# Mutating a nanobody against an ArsR/SmtB family transcription factor

The target was a bacterial metalloregulator, an ArsR/SmtB family transcription factor.

Target sequence: MSKQRAERSPADAALLFAALGDETRLGLLQRLSRGGPASISALAERFRVTRQGVTKHLHVLAAAGVIEGRREGRQHVWALNPTRLAEAGRCLETIARGWDDALSRLKAHLEDT

Starting nanobody, numbered sequentially along the chain: QVQLVETGGGLVQAGGSLRLSCVASGGSSKIYTMGWFRQAPGKERDFVAGIVVEDGSTYYQDSVKGRFTISRDNAKNTVYLQMNSLKPEDTAVYYCKALYSEYDDEDYHEEVWGRGTLVTVSS

Predicted structure:
Amino acid sequence: MSKQRAERSPADAALLFAALGDETRLGLLQRLSRGGPASISALAERFRVTRQGVTKHLHVLAAAGVIEGRREGRQHVWALNPTRLAEAGRCLETIARGWDDALSRLKAHLEDT
Amino acid sequence: QVQLVETGGGLVQAGGSLRLSCVASGGSSKIYTMGWFRQAPGKERDFVAGIVVEDGSTYYQDSVKGRFTISRDNAKNTVYLQMNSLKPEDTAVYYCKALYSEYDDEDYHEEVWGRGTLVTVSS
């Protein structure tokens, strides 16, 4: 079920986070996550930007490996690359565990006899 | 239509280097991004490196950052992957990918893949 987690530092994922660190690009990824594969026209209609503007964001995401194009019937659509996004997720989980570990040490200290 | 041909694969010892080349041909097509992916036996194809043609921005999988460098020669319509400090876990078939359009249609994009080139890194 769960893949075994690999430990990574935030610096290891910095370029991936830079690709995700734009409000429009993050919105595009959220739409693809919840709504599945979509064409450029569908994405542009949703985001109040020109199709040219959406296209430039898609080029960044594609170059970073975060999305990939594929054919669905007669349309060319964009879909998430979940393996690439999982790298960022593992980095964030490592940071969150560090916080949980700090809280657990504090709790254990307060409870020691 | 864009066609991609990879070259430069082969057998190399761990710690060694290889340079992969990918030549794109396709007349009047406009290429927007190029990149490298790899597939080890029994695994899914995995992102390695990518470049945005317009501004030259580059992106790397974390495990290859600092060891691999993607670059492009605009005059030859060729992308390269310089692979240094190779490890046995880098063994895979390496595929070139391009995102492009024909007919000046900025809103219509196609992806194309090369046939791949085998890289084997021995211990």

All structures, and all gains or losses in binding, were computed rather than measured.

Trial 1. Tyr59→Val/His109→Val replaced ring-bearing side chains in the nanobody's CDR2 and CDR3 loops with small, branched ones. The starting design had no reliable placement on the target, so neither old residue had known contacts. The variant was predicted to bind worse. It too lacked a dependable pose, leaving the decline unexplained.

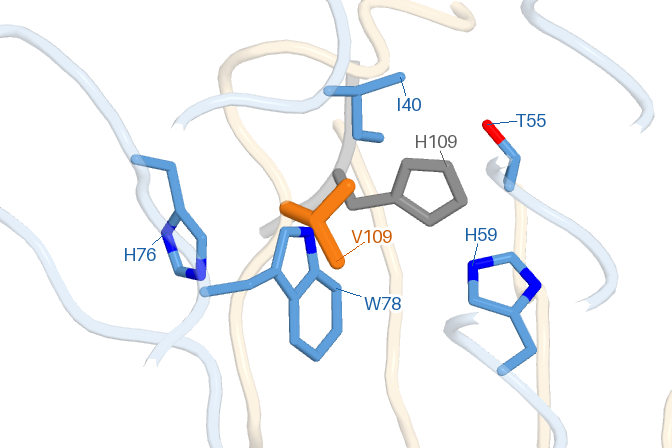
His109→Val near the target's His59, His76 and Trp78, with the old side chain gray, the new one orange and target residues blue. These views use one predicted model apiece and draw its polar contacts as dashes; the description keeps to bonds found in a majority of the models.

Trial 2. Tyr32→Leu in CDR1 was paired with Ile51→Lys in CDR2, removing an aromatic ring and adding a positive charge at positions with no established partners. This pair was expected to hurt. No credible complex emerged to show why.

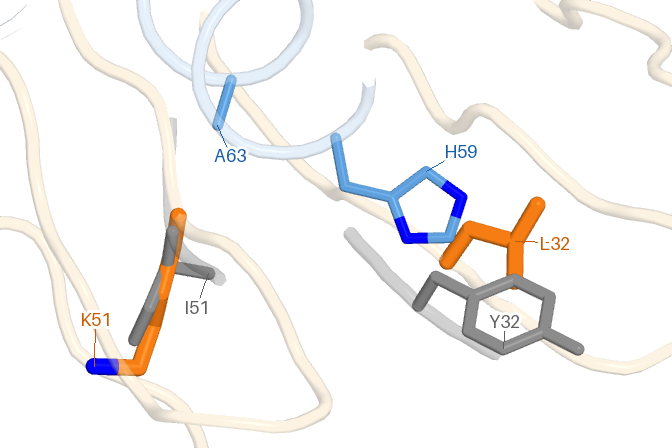
Tyr32→Leu/Ile51→Lys with the target's His59 and Ala63.

Trial 3. Glu106→Ile/His109→Val made CDR3 more hydrophobic at two positions whose contacts were unknown. Binding was predicted to be worse than for the starting design. The nanobody's placement remained uncertain, so neither mutation could be blamed.

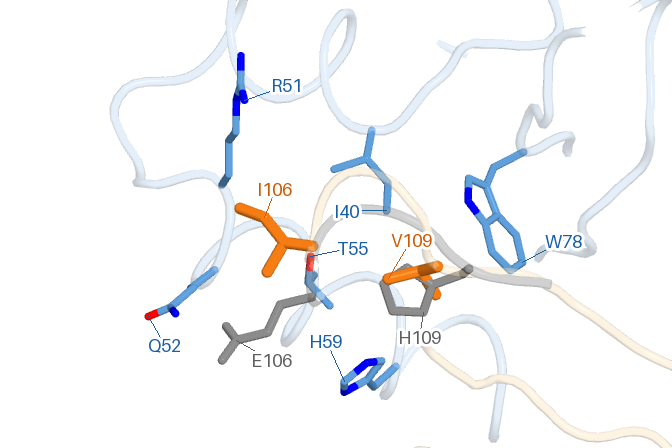
Glu106→Ile/His109→Val with the target's Arg51, Gln52, Thr55, His59 and Trp78.

Trial 4. Tyr32→Leu/Tyr59→Asn exchanged two tyrosines, neither with an assignable contact, for an aliphatic side chain and a small amide. The exchange was expected to hurt. Again there was no trustworthy interface to interpret.

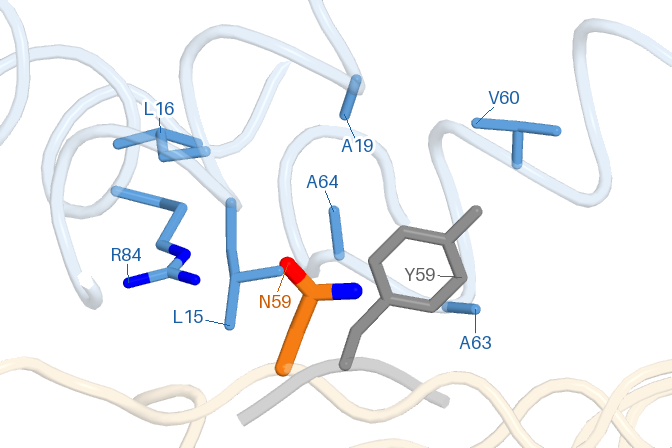
Tyr59→Asn with the target's Leu15, Val60, Ala63 and Ala64.

Trial 5. Tyr32→Phe/Glu110→Asp removed a hydroxyl from CDR1 and shortened an acid in CDR3; the old residues had no defined partners. Predicted binding was about the same, and the starting design remained the running best. A pose did emerge, however, with Phe32 against the target's His59 and Asp110 in a salt bridge with its Arg71. Plausible contacts alone had not brought an improvement.

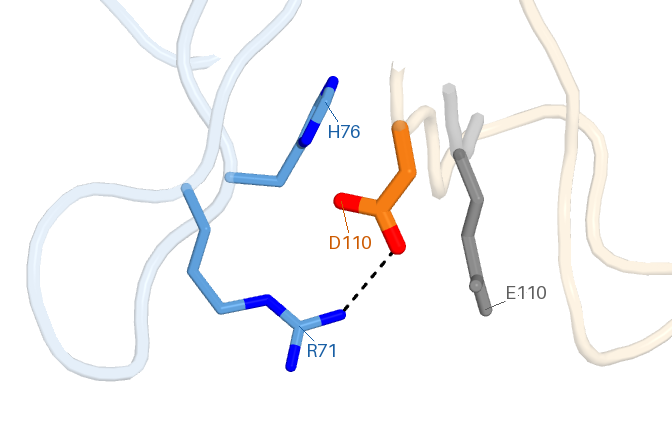
Glu110→Asp with the target's Arg71 and His76.

Trial 6. His109→Thr/Glu110→Asp combined the shorter acid with a small polar neighbor, again at positions without known contacts. This variant was predicted to bind worse. It had no reliable pose, so Asp110 was evidently not enough to secure one.

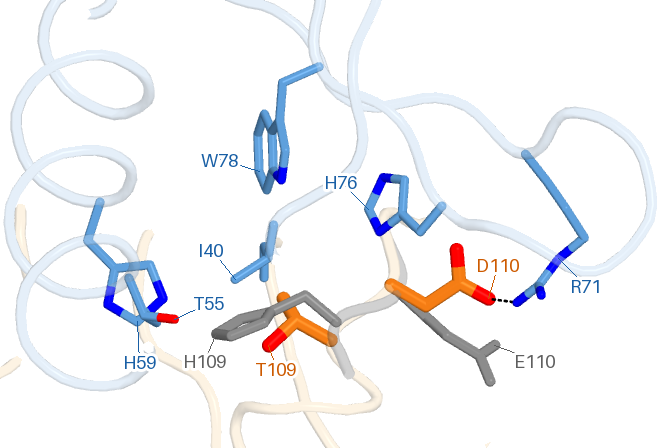
His109→Thr/Glu110→Asp with the target's His59, Arg71, His76 and Trp78.

Trial 7. Glu106→Ile/Glu110→Asp altered two CDR3 glutamates that had no assigned partners, making one hydrophobic and the other shorter. The design was predicted to bind far better and became the running best, carrying both mutations forward. Ile106 lay against the target's Gln52 and Thr55, while Asp110 formed a salt bridge with its Arg71. A nonpolar contact and a charge pair may together have steadied the loop. Each mutation had appeared before without a gain, and neither could take sole credit.

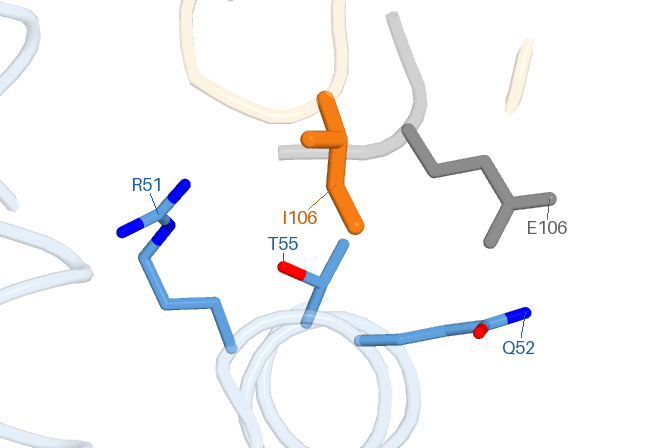
Glu106→Ile with the target's Arg51, Gln52 and Thr55.

Trial 8. Tyr59→Val/Leu99→His changed two hydrophobic contacts of the new running best. Tyr59 had covered the target's Ala18, Val60, Ala63 and Ala64, and Leu99, in CDR3, had rested on its Trp78. The mutations were expected to hurt greatly. No dependable pose survived. Valine may have covered too little of the nonpolar patch in this arrangement, but its effect could not be separated from that of the histidine.

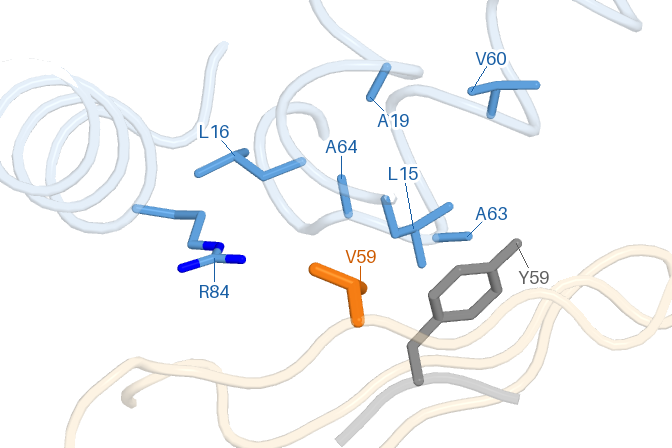
Tyr59→Val with the target's Leu15, Val60, Ala63 and Ala64.

Trial 9. Tyr32→Asp/His109→Val altered two residues that met the target's His59. Tyr32 had leaned against it and His109 had hydrogen-bonded to it. His109 had also touched the target's His76 and Trp78 and made a backbone hydrogen bond with His76. Much worse binding was predicted. The placement became uncertain, perhaps because both contacts with the target's His59 were disturbed at once.

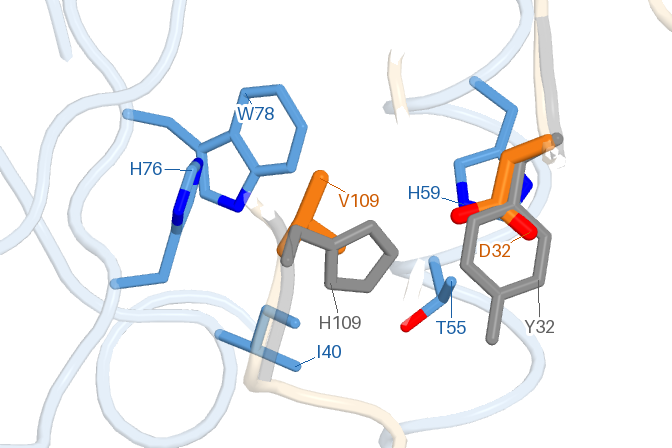
His109→Val/Tyr32→Asp laid onto the earlier design's pose, with the target's His59, His76 and Trp78.

Trial 10. Tyr32→Asp/Tyr59→Val removed the ring that lay on the target's His59 and the ring that spanned its Ala18, Val60, Ala63 and Ala64. The variant was predicted to bind far worse. It could not be placed reliably, possibly because this arrangement depended on the combined surface of the two tyrosines.

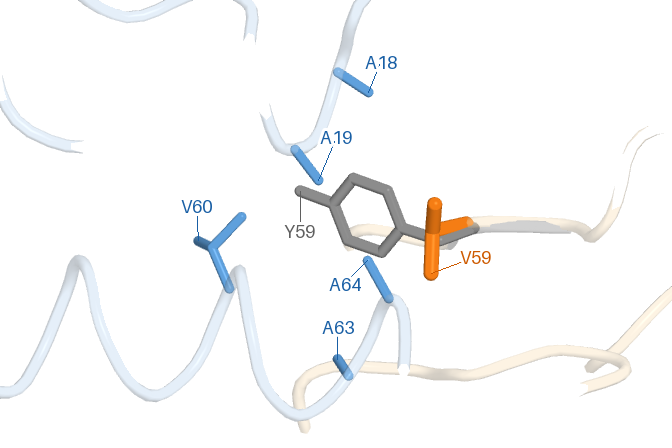
Tyr59→Val laid onto the earlier design's pose, with the target's Ala18, Val60, Ala63 and Ala64.

Trial 11. Tyr59→Val/His109→Val repeated the first pair of mutations, now on the running best. Here Tyr59 had occupied the target's alanine-rich patch, and His109 had engaged its His59, His76 and Trp78. The pair was expected to hurt severely. No credible pose remained; shrinking two separate anchors may have left too little to orient this version of the nanobody.

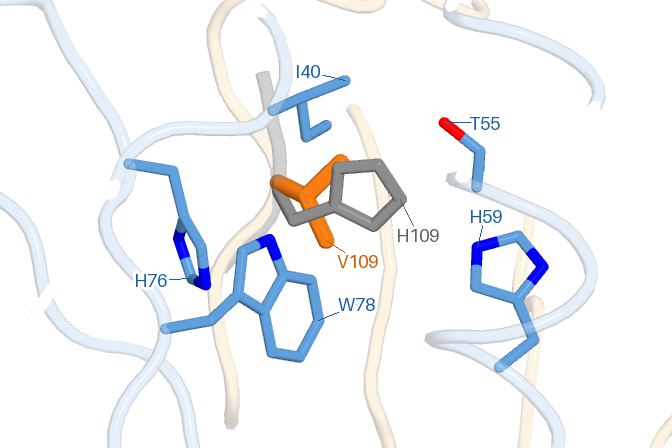
His109→Val laid onto the earlier design's pose, with the target's His59, His76 and Trp78.

Trial 12. Tyr59→Val/Glu111→Asn paired the smaller CDR2 residue with removal of a CDR3 charge. Tyr59 had covered the alanine-rich patch. Glu111 had hydrogen-bonded to the backbone of the target's Gly69 but also pressed against its like-charged Glu68. The result was predicted to bind worse, though it kept a pose. Val59 touched the target's Phe17 and Ala64, Asn111 preserved the Gly69 bond, and the binder's Lys97 gained a salt bridge with Glu68. Relief of the repulsion may have partly offset the loss of the tyrosine.

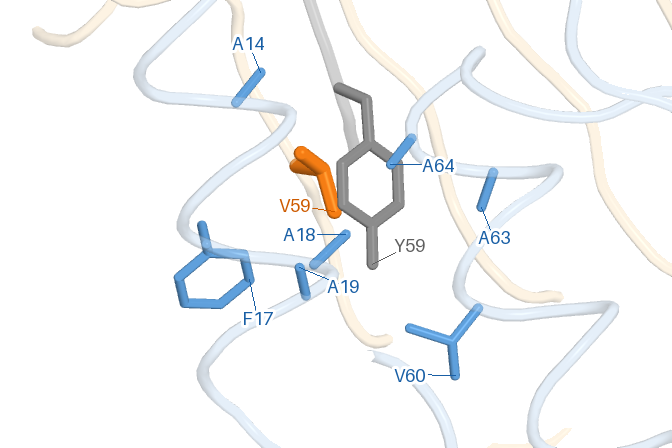
Tyr59→Val with the target's Phe17, Ala18, Val60, Ala63 and Ala64.

Trial 13. His109→Val/Glu111→Asn changed the histidine that met the target's His59, His76 and Trp78, and the acid beside its Glu68 and Gly69. A large drop in binding was predicted. The complex lost its defined pose. Whatever the neutral amide offered, it apparently could not make up for replacing His109 in this setting.

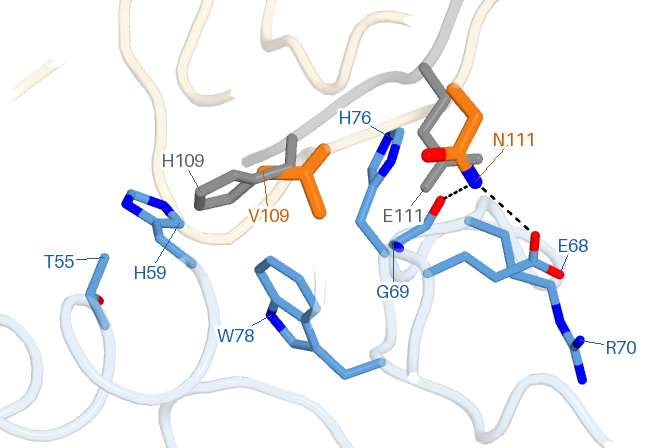
His109→Val/Glu111→Asn with the target's His59, Glu68, Gly69, His76 and Trp78.

Trial 14. Val52→His/Asp105→Val/Ile106→Val/Asp107→Thr changed one CDR2 residue and three in CDR3. Val52 had touched the target's Val60, Ile106 its Gln52 and Thr55, and Asp107 had formed a salt bridge with its Arg51; Asp105 had no consistent partner. The set was expected to hurt badly. There was no reliable pose. A bulkier polar ring beside the target's Val60, reduced packing and the lost charge pair were all possible causes.

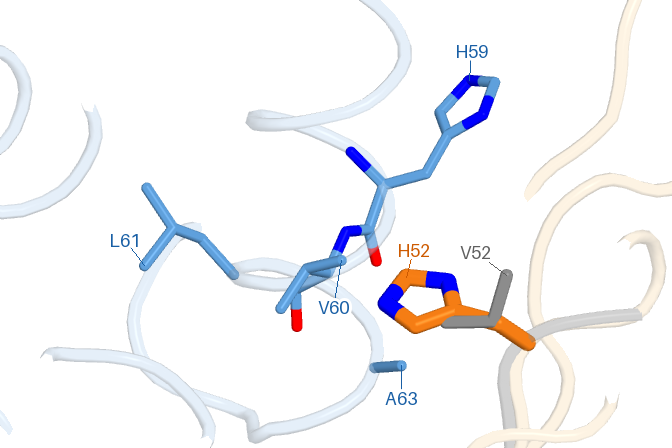
Val52→His laid onto the earlier design's pose, with the target's His59, Val60, Leu61 and Ala63.

Trial 15. Tyr32→Asp/Leu99→His replaced the residues resting on the target's His59 and Trp78, respectively. The pair was expected to help, and both mutations entered the running best. Asp32 still touched His59, while His99 reached the target's Gly69 as well as Trp78. The binder's His109 gave up its hydrogen bond to His59 for one to Trp78 and added contacts with Gly69 and Val77. Its Glu111 lost the packing against Glu68 and the bond to Gly69. A closer fit to the target's strands may explain the gain. Both mutations had earlier appeared in much poorer variants, but always alongside Val59 or Val109.

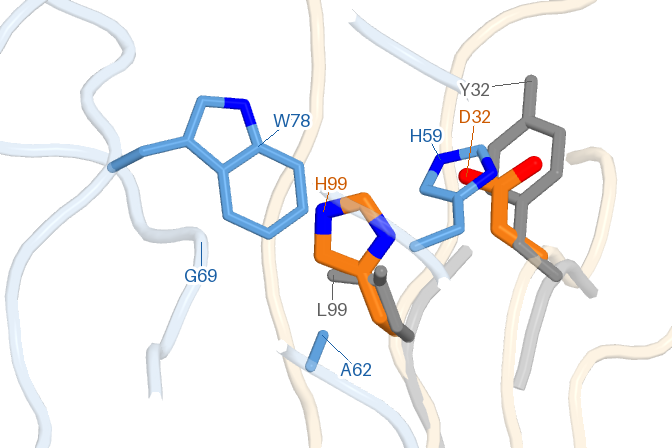
Leu99→His/Tyr32→Asp with the target's His59, Ala62, Gly69 and Trp78.

Trial 16. Thr58→Ala/Tyr59→Val/His109→Val/Glu111→Asn changed two residues each in CDR2 and CDR3. Thr58 had no steady partner, and Tyr59 had covered the target's Val60, Ala63 and Ala64. His109 had engaged the target's Gly69, His76, Val77 and Trp78, while Glu111 sat near its Glu68. The design was predicted to bind better and became the running best with all four mutations. Ala58 made no lasting contact, and Val59 met the target's Leu15 and Ala64. Val109 kept the packing against Gly69, His76 and Trp78, and the backbone bond to His76. Asn111 lay against Glu68 and bonded to the Gly69 backbone, and the binder's Lys97 paired with Glu68. Elsewhere, the binder's Asp62 reached the target's Ala11, its Asp46 came near the like-charged Glu87, and its Asp107 lost the salt bridge to Arg51. Better charge matching around Glu68 may have helped, and Asp32 and His99 may have allowed a fit that suited the two valines. No mutation was isolated.

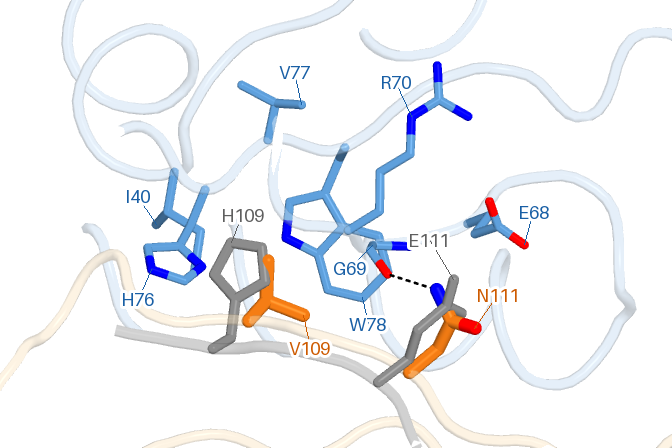
His109→Val/Glu111→Asn with the target's Glu68, Gly69, His76, Val77 and Trp78.

Trial 17. Lys97→Phe/Asn111→Asp changed two CDR3 residues facing the target's Glu68. Lys97 had formed a salt bridge with it, and Asn111 had lain against it while bonding to the backbone of Gly69. Far worse binding was predicted. The pose was no longer dependable. The likely reason was electrostatic, since the glutamate lost its positive partner just as an acid returned beside it.

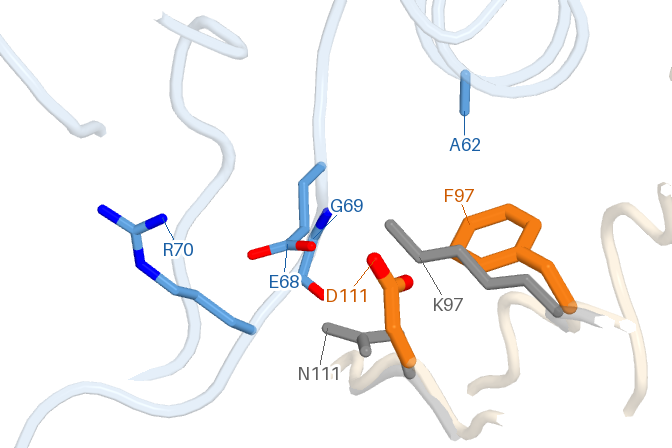
Asn111→Asp/Lys97→Phe laid onto the earlier design's pose, with the target's Ala62, Glu68, Gly69 and Arg70.

Trial 18. Asp32→Glu/Ile106→Leu lengthened the acid touching the target's His59 and shifted the branch point of the side chain touching its Arg51. These conservative mutations were expected to hurt and were not kept. Glu32 hydrogen-bonded to His59, Leu106 moved onto the target's Ile40, Thr55 and Trp78, and the binder's Asp105 gained a salt bridge with Arg51. However, the binder's Tyr108 and Val109 both lost their packing against the target's His76. The new contacts may have come at the cost of drawing CDR3 away from that residue.

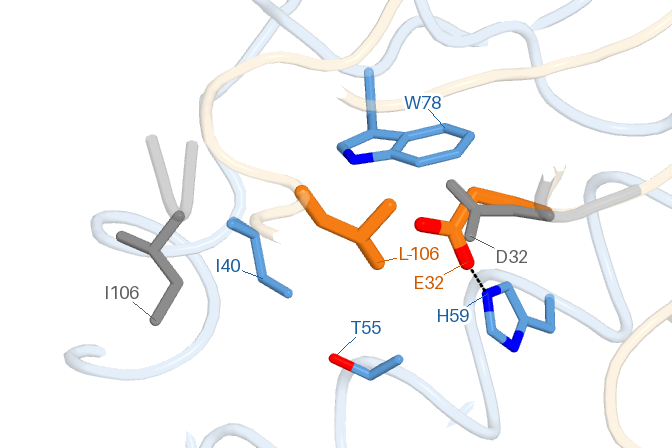
Ile106→Leu/Asp32→Glu, with the old binder laid onto the new pose beside the target's Ile40, Thr55, His59 and Trp78.

The overall best was the design from trial 16, which carried Tyr32→Asp/Thr58→Ala/Tyr59→Val/Leu99→His/Glu106→Ile/His109→Val/Glu110→Asp/Glu111→Asn. It was predicted to bind far better than the starting nanobody, with a confidently modelled interface.

Final sequence: QVQLVETGGGLVQAGGSLRLSCVASGGSSKIDTMGWFRQAPGKERDFVAGIVVEDGSAVYQDSVKGRFTISRDNAKNTVYLQMNSLKPEDTAVYYCKAHYSEYDDIDYVDNVWGRGTLVTVSS

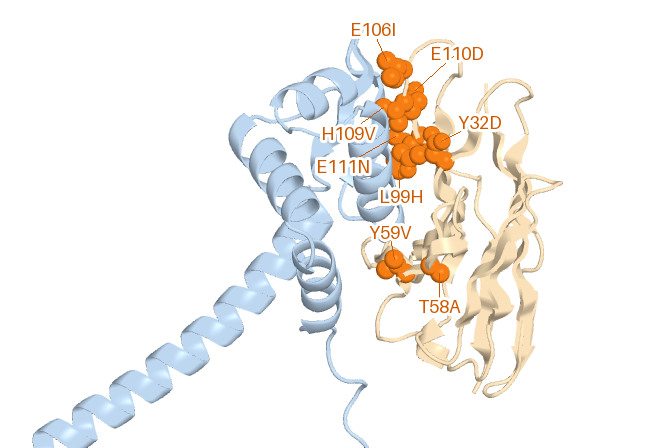
The whole final complex, with the target pale blue, the binder pale orange and side chains that differ from the start shown as orange spheres.

The predictions favored a binder whose CDR3 fitted the target's strands. Around the target's Glu68, this meant a positive side chain at binder position 97 and a neutral amide at 111, with His99 and Asn111 both hydrogen-bonding to the Gly69 backbone. His99 and the compact Val109 covered the target's Gly69 and Trp78, while Tyr108 and Val109 held its His76. Further along the loop, Ile106 lay against the target's Arg51 and Asp107 hydrogen-bonded to its Ser41. The salt bridge from Asp110 to the target's Arg71, seen earlier, was not among the final contacts.

On the target's helices, the predictions favored small side chains around His59, supplied by the binder's Asp32, Thr33 and Val52, and nonpolar cover for Leu15 and Ala64, supplied by Val59 and the framework residue Phe47. The binder's Asp46 paired with the target's Arg8, although it remained close to Glu87.

The changes to avoid, by these predictions, were trading the positive charge beside the target's Glu68 for a negative one and gaining contacts at the expense of those with its His76. Valine at binder positions 59 and 109 was favored only in a design that also carried Asp32, His99, Ala58 and Asn111, so a side chain's merit had to be judged together with the rest of the interface.